The target was a DUF1488 family protein from Rhodoplanes serenus.

Target sequence: MTASLRFPNRSRYYDPTGRAVGFWAYDQAMEAAFFVAEGILRRLQPGMSTDEPSVLQAFDVHRDRIQAAAVKAYARGGSGAHALSDDDF

Starting minibinder sequence: SEEEREELAAVFRNMVIRRLEEFAAKGEEVTPEILRRAERVIRVVEDPEAVSEEELLQILDKLWRLIFKARREGYTVEEFVERAEELV

Predicted structure:
Amino acid sequence: MTASLRFPNRSRYYDPTGRAVGFWAYDQAMEAAFFVAEGILRRLQPGMSTDEPSVLQAFDVHRDRIQAAAVKAYARGGSGAHALSDDDF
Amino acid sequence: SEEEREELAAVFRNMVIRRLEEFAAKGEEVTPEILRRAERVIRVVEDPEAVSEEELLQILDKLWRLIFKARREGYTVEEFVERAEELV
Repeated sequence: MTASLRFPNRSRYYDPTGRAVGFWAYDQAMEAAFFVAEGILRRLQPGMSTDEPSVLQAFDVHRDRIQAAAVKAYARGGSGAHALSDDDF
Repeated sequence: SEEEREELAAVFRNMVIRRLEEFAAKGEEVTPEILRRAERVIRVVEDPEAVSEEELLQILDKLWRLIFKARREGYTVEEFVERAEELV
């Protein structure tokens, strides 16, 4: 009944063009893509610098919250990539 | 577990098939040869003796990034399949 989003590993990828960190999960046999904007990460981790290692570290520190937010974003529905919003946290 | 591996292999298959469908929807010809090449890649990934669960997770991450890159750079279906073949 309720979709069960699964996060298969801890990988994530910084998109410098979009200034966001991408990650993926799957529901049964279908993948879902997620992106969390650098601005959202900075609100979670004040003092985060702008370089890729700092952004990825902020993601890693707050991974549990980000994954919970992804579950909320996924529940809103829609196809394609899911951009997380502040309201998902 | 074997069940988790089978589910992840199905994710790989669906990721590839969805891309081929997207290329076809944009008007590209998905020839029988392209389909055969894609199926060959998928069947390698589905073989637990050829690809372990750990290797499959790594391949899935690479495929996800390939899909992202293919969209940004406007790959043809042939370029996509060629790059997918390189993952295995």

All structures and binding effects were computational predictions, not measurements.

## Mutant 1: W64Y

Binder Trp64, on helix 3, lay against target Tyr13, Gly22, Phe23, Trp24, Ala33 and Phe35. For W64Y, predicted binding was higher, and this mutant became the template for further substitutions. Tyr64 kept all of that packing except against Phe35 and hydrogen-bonded to the backbone of target Phe23. Tyrosine probably suited the site by combining an aromatic face with a well-placed hydroxyl.

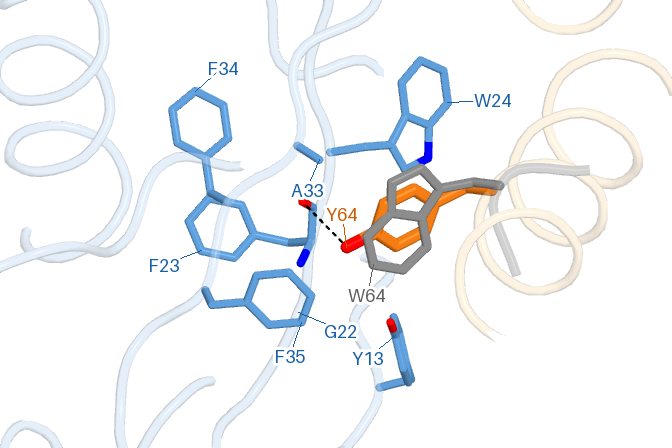
W64Y near target Tyr13, Phe23 and Trp24, with the old side chain gray, the new one orange and target residues blue. Dashes in these pictures mark polar contacts in a single prediction; only those that persist from model to model count as bonds in the text.

## Mutant 2: L60E+R65T

On binder helix 3, Leu60 touched target Trp24, while Arg65 packed against target Tyr13 and hydrogen-bonded to the target's Arg12 backbone. When L60E+R65T was modeled, the complex was strongly destabilized, and the template was retained. Glu60 still reached Trp24, but Thr65 only grazed Tyr13 and lacked the hydrogen bond. A charge beside the indole ring and poorer cover of Tyr13 may both have contributed.

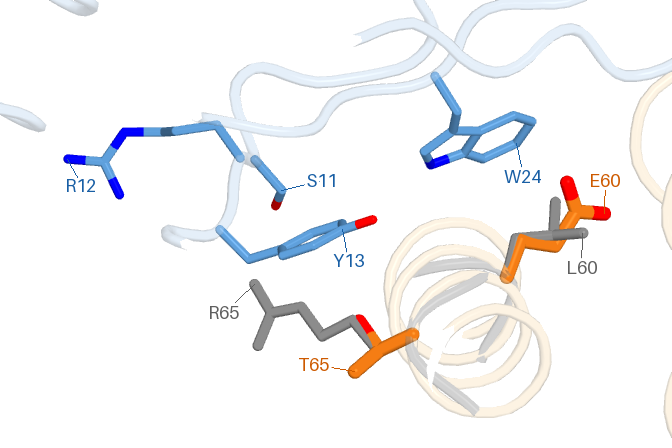
L60E+R65T beside target Arg12, Tyr13 and Trp24.

## Mutant 3: R18S+L60T

Binder Arg18, on helix 1, rested on target Met30 and formed a salt bridge with target Glu31; binder Leu60 contacted target Trp24. Here R18S+L60T sharply lowered predicted binding and was not kept. Ser18 had no lasting contact, binder Arg19 also lost its bridge to Glu31, and Thr60 stayed against Trp24. Lost charge pairing and a smaller, more polar residue at position 60 were both plausible causes.

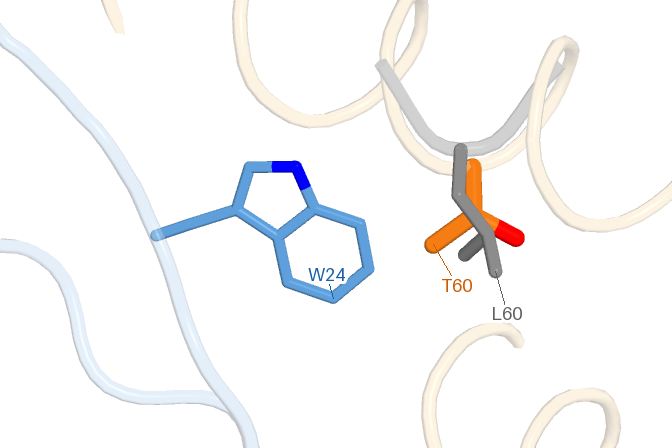
L60T beside target Trp24.

## Mutant 4: V11L+N14L

On binder helix 1, Val11 touched target Tyr26 and Ala29, while Asn14 touched target Met30 and hydrogen-bonded to the Ala29 backbone. For V11L+N14L, predicted binding was much lower, and the pair was discarded. The mutant could not be placed reliably on the target, so no contacts were available to explain the loss.

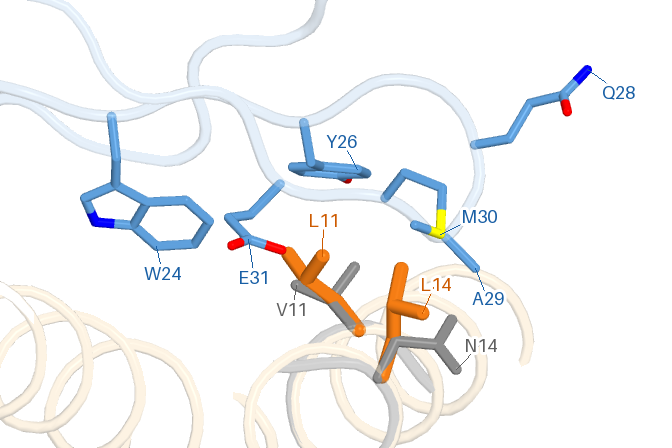
V11L+N14L laid onto the earlier design's pose, near target Tyr26, Ala29 and Met30.

## Mutant 5: V11L+R18A

Binder Val11 sat against target Tyr26 and Ala29, and binder Arg18 engaged target Met30 and Glu31. When V11L+R18A was modeled, the complex was greatly destabilized, leaving the template unchanged. Leu11 extended to Met30 and Glu31, whereas Ala18 made no persistent contact. The added packing apparently did not replace the salt bridge, and leucine may itself have crowded the site.

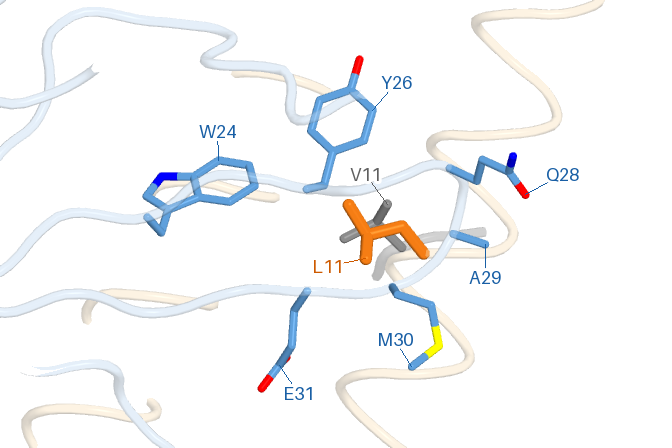
V11L among target Tyr26, Ala29, Met30 and Glu31.

## Mutant 6: I17L+L63A

Neither Ile17 on binder helix 1 nor Leu63 on helix 3 touched the target consistently. Here I17L+L63A raised predicted binding, and both substitutions joined the template. The new residues also stayed off the interface, but binder Met15 gained packing against target Trp24, and binder Arg18 hydrogen-bonded to the backbone of target Glu31. The benefit was probably indirect, perhaps through a shift in how the helices sat together.

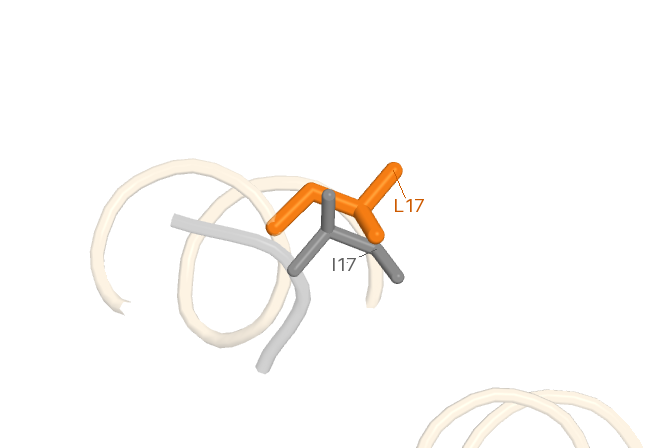
I17L, with no target residue near enough to be drawn.

## Mutant 7: E7Q+N14G

Binder Glu7, on helix 1, formed a salt bridge with target Arg6 and touched target Tyr26 and Gln28; binder Asn14 engaged target Ala29 and Met30. For E7Q+N14G, predicted binding was far lower, and the pair was dropped. Gln7 kept the packing without the bridge, while Gly14 lost contact. Glycine also tends to weaken helices, which may have added to the cost.

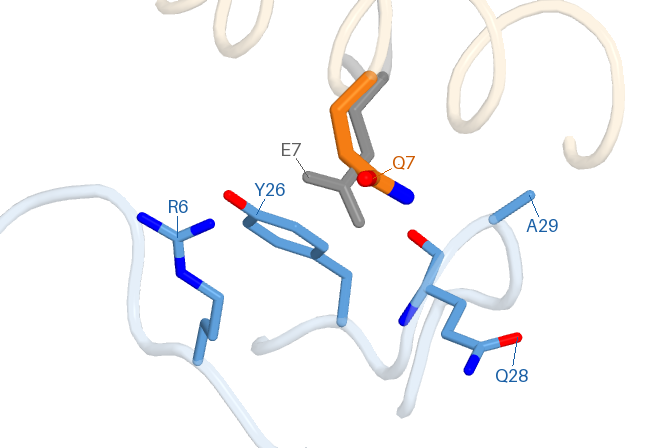
E7Q near target Arg6, Tyr26 and Gln28.

## Mutant 8: R19N+L60W

Binder Arg19, on helix 1, paired with target Glu31, and binder Leu60 lay against target Trp24. When R19N+L60W was modeled, the complex was destabilized, so the template stood. Asn19 made no stable contact, while Trp60 touched both Trp24 and Glu31, and several helix 1 contacts rearranged. The lost salt bridge, the bulky indole or both could have been responsible.

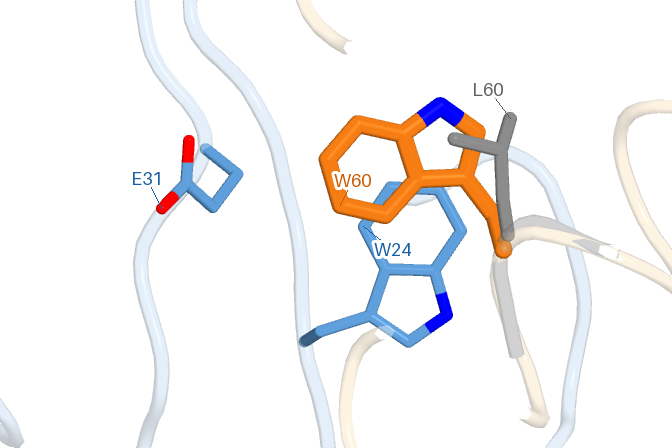
L60W beside target Trp24 and Glu31.

## Mutant 9: V11L+N14M

In this template, binder Val11 contacted target Tyr26, Ala29 and Glu31, and binder Asn14 engaged target Ala29 and Met30. Here V11L+N14M greatly lowered predicted binding and was rejected. Leu11 additionally reached target Trp24 and Met30, but Met14 only brushed Ala29, and binder Met15 lost Trp24. The larger residue at position 11 may have displaced its neighbors.

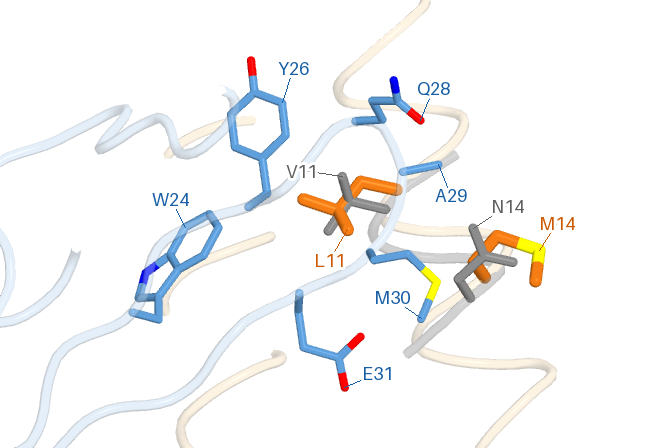
V11L+N14M near target Trp24, Tyr26, Ala29 and Met30.

## Mutant 10: Y64L+R72M

Binder Tyr64 packed against target Tyr13, Gly22, Phe23, Trp24 and Ala33 and bonded to the Phe23 backbone. Farther along helix 3, Arg72 paired with target Asp15 and hydrogen-bonded to target Thr17. For Y64L+R72M, predicted binding was lower, and neither substitution was kept. Leu64 touched only Trp24, and Met72 only Thr17. The loss probably reflected reduced aromatic coverage, missing polar bonds or both.

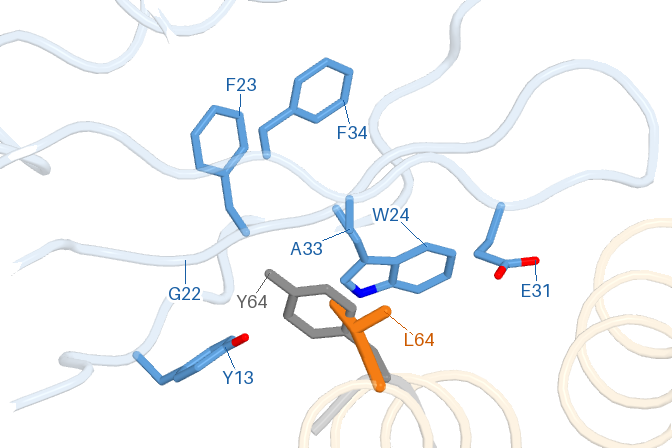
Y64L near target Tyr13, Phe23, Trp24 and Ala33.

## Mutant 11: N14M

Binder Asn14 hydrogen-bonded to the backbone of target Ala29 and touched target Met30. When N14M was modeled, the complex was essentially unaffected, and the template kept asparagine. Met14 packed against both residues, suggesting that nonpolar contact could replace the hydrogen bond. The comparison also implicated V11L in the large predicted loss of mutant 9, at least alongside Met14.

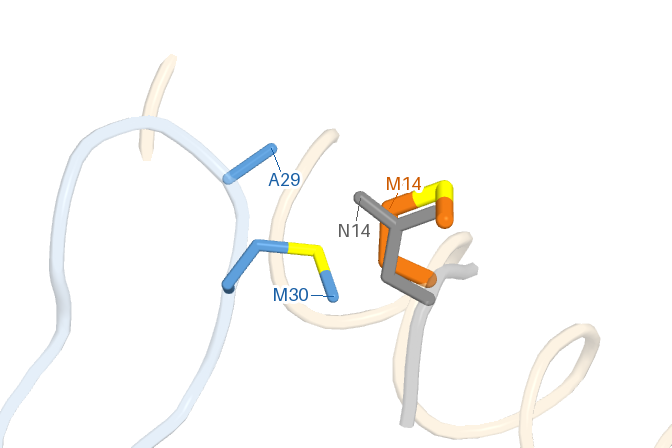
N14M beside target Ala29 and Met30.

## Mutant 12: M15N+D61S

Met15 on binder helix 1 lay against target Trp24 and Glu31, while Asp61 on helix 3 hydrogen-bonded to target Asn9, Ser11 and Trp24. Here M15N+D61S lowered predicted binding severely and was set aside. No dependable arrangement of the complex emerged. Shortening both side chains may have removed support around Trp24, although no contacts could confirm this.

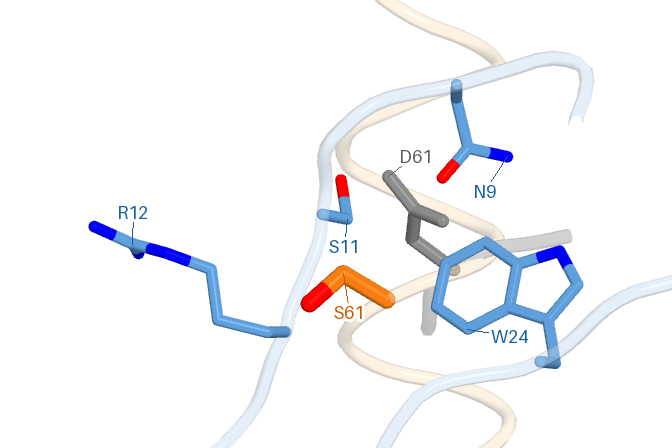
D61S near target Asn9, Ser11 and Trp24.

## Mutant 13: E4D+R65L

Binder Glu4, early in helix 1, formed a salt bridge with target Arg6, and binder Arg65 rested on target Tyr13. For E4D+R65L, predicted binding was higher, and this mutant became the template. Asp4 lost the bridge, while Leu65 kept the Tyr13 contact. Binder Glu7 gained a hydrogen bond to target Tyr26, binder Leu8 reached target Pro8, and the backbone of binder Leu57 bonded to target Asn9. Leucine plausibly suited the aromatic ring better than charged arginine, but neither substitution was tested alone.

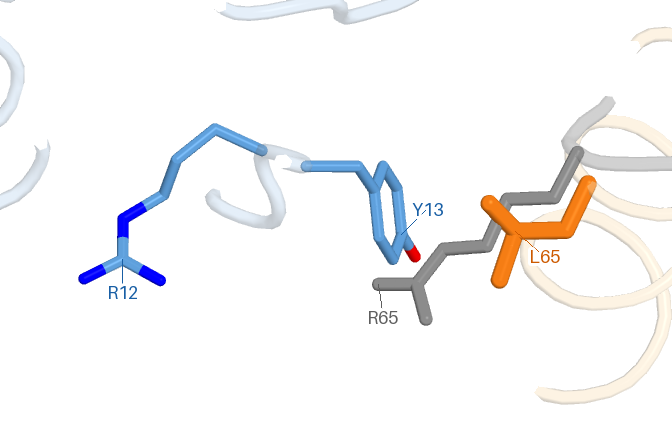
R65L beside target Arg12 and Tyr13.

## Mutant 14: L8I+V11I

On binder helix 1, Leu8 touched target Pro8 and Tyr26, and Val11 touched target Tyr26 and Ala29. When L8I+V11I was modeled, the complex was strongly destabilized, and the template was retained. The binder's position was too uncertain to assign contacts. Since both substitutions preserved hydrophobicity, side-chain shape near Tyr26 may have mattered.

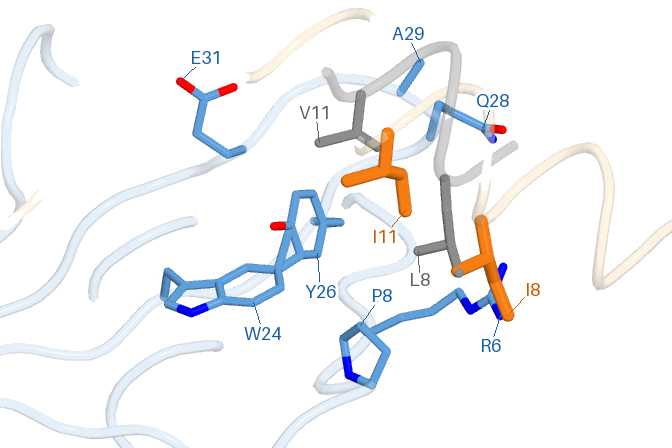
L8I+V11I near target Pro8, Tyr26 and Ala29.

## Mutant 15: L8F+L57F

Binder Leu8 contacted target Pro8 and Tyr26; binder Leu57, on helix 3, contacted target Pro8 and Asn9 and bonded to the latter through its backbone. Here L8F+L57F sharply lowered predicted binding and was discarded. Phe8 kept the same partners, but Phe57 lost Asn9, and binder Glu7 lost its hydrogen bond to Tyr26. The rings were possibly too bulky for the surface around the target's proline.

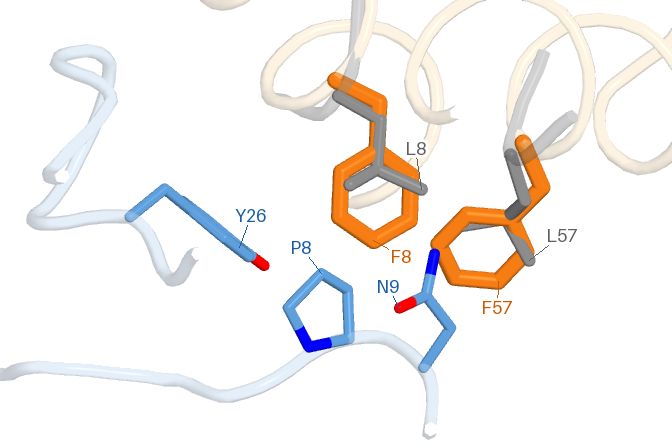
L8F+L57F around target Pro8, Asn9 and Tyr26.

## Mutant 16: V11F+M15Y

Binder Val11 lay against target Tyr26 and Ala29, and binder Met15 against target Trp24 and Glu31. For V11F+M15Y, predicted binding was much lower, leaving the template unchanged. Phe11 spread onto target Pro8, Trp24 and Glu31, while Tyr15 kept only Trp24. Binder Asp61 gained hydrogen bonds, but binder Glu7 and Leu57 lost theirs, suggesting that the added bulk disturbed the fit.

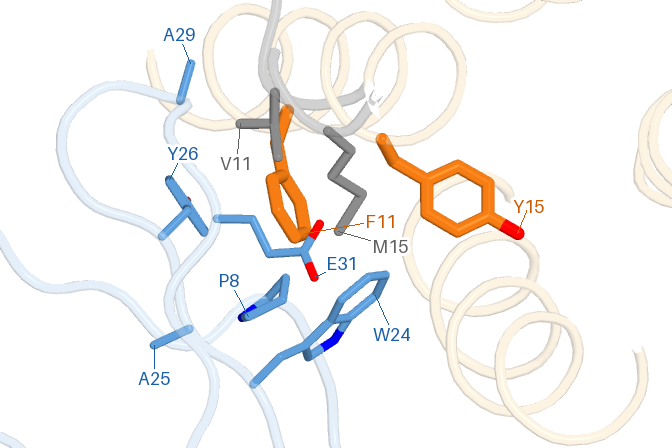
V11F+M15Y near target Pro8, Trp24, Tyr26 and Glu31.

## Mutant 17: L57M+L60Y

Binder Leu57 engaged target Pro8 and Asn9, and binder Leu60 touched target Trp24. When L57M+L60Y was modeled, the complex was greatly destabilized, and the pair was rejected. Met57 retained the packing but not the backbone bond to Asn9. Tyr60 extended to target Pro8 and Tyr26, while binder Leu8, Asn14 and Met15 each lost packing, so its ring may have competed with helix 1 for space.

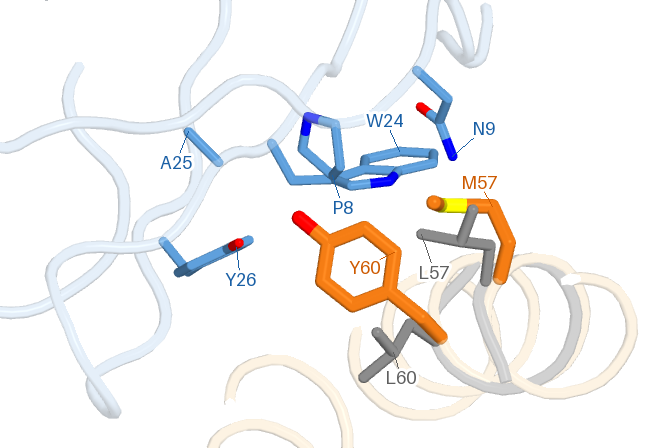
L57M+L60Y near target Pro8, Asn9, Trp24 and Tyr26.

## Mutant 18: R19H+F68L

Binder Arg19 formed a salt bridge with target Glu31, and binder Phe68, on helix 3, covered target Asp15 and Phe35. Here R19H+F68L lowered predicted binding and was not kept. His19 had no lasting contact, and Leu68 touched target Tyr13 instead of the former partners. The shorter, mostly neutral histidine and the loss of the phenyl ring may each have contributed.

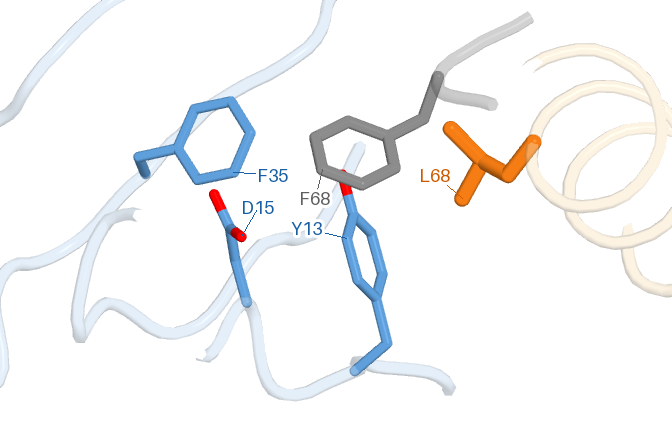
F68L near target Tyr13, Asp15 and Phe35.

## Mutant 19: Y64W+F68A

Binder Tyr64 contacted target Tyr13, Phe23 and Trp24 and bonded to the Phe23 backbone; binder Phe68 touched target Asp15 and Phe35. For Y64W+F68A, predicted binding was far lower, and the template stood. Trp64 added target Gly22 but lacked the hydrogen bond, Ala68 fell out of contact, and binder Arg72 lost target Thr17. The reversion probably undid the gain of mutant 1, with truncation at position 68 adding to the loss.

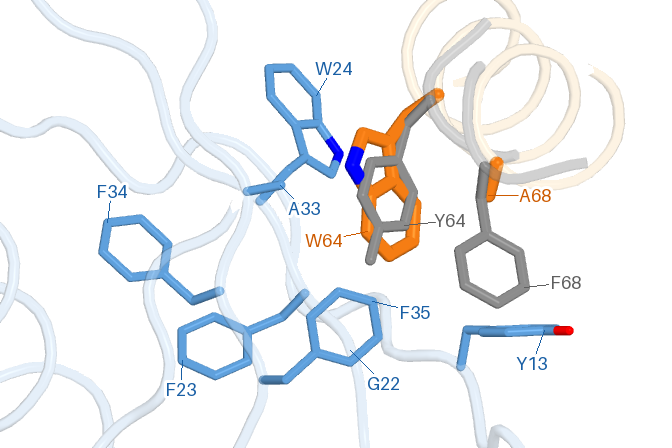
Y64W+F68A near target Tyr13, Phe23, Trp24 and Phe35.

## Final design and target preferences

The best design was mutant 13, which carried E4D+I17L+L63A+W64Y+R65L. Its interface was modeled with confidence, and its predicted binding was far better than that of the starting design.

Final sequence: SEEDREELAAVFRNMVLRRLEEFAAKGEEVTPEILRRAERVIRVVEDPEAVSEEELLQILDKAYLLIFKARREGYTVEEFVERAEELV

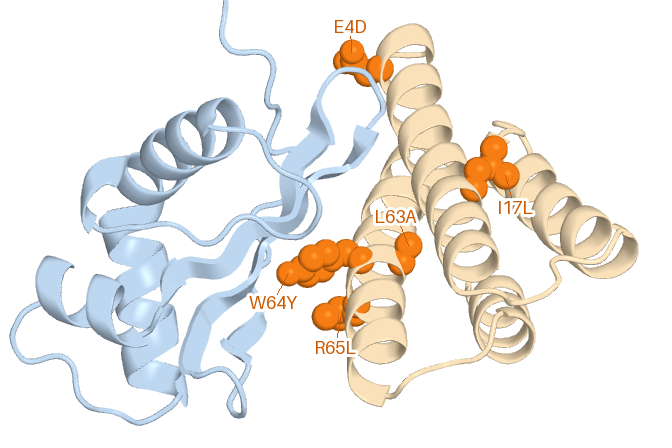
The final complex, with the target pale blue, the binder pale orange and side chains that differ from the start as orange spheres.

On binder helix 3, the predictions favored tyrosine at position 64, packed against target Tyr13 and Trp24 and bonded to the target's Phe23 backbone. Leucines at 57, 60 and 65 suited target Pro8, Trp24 and Tyr13, respectively. The best design also retained Asp61 for hydrogen bonds around target Asn9 and Ser11, aromatic Phe68 against target Phe35, and Arg72 opposite target Asp15.

On binder helix 1, they favored Leu8 and a compact Val11 against target Tyr26, Met15 against target Trp24, and arginines at 18 and 19 to complement target Glu31. Position 14 accepted asparagine or methionine, and the best design needed no salt bridge to target Arg6.

The predictions disfavored mutants with larger side chains at binder position 11, aromatic rings at 8, 57 or 60, polar residues at 60, or loss of the arginines facing target Glu31. Most of these preferences were inferred from paired substitutions, so individual contributions remained uncertain. Overall, they favored side chains that preserved their neighbors' fit over those that simply reached more of the target.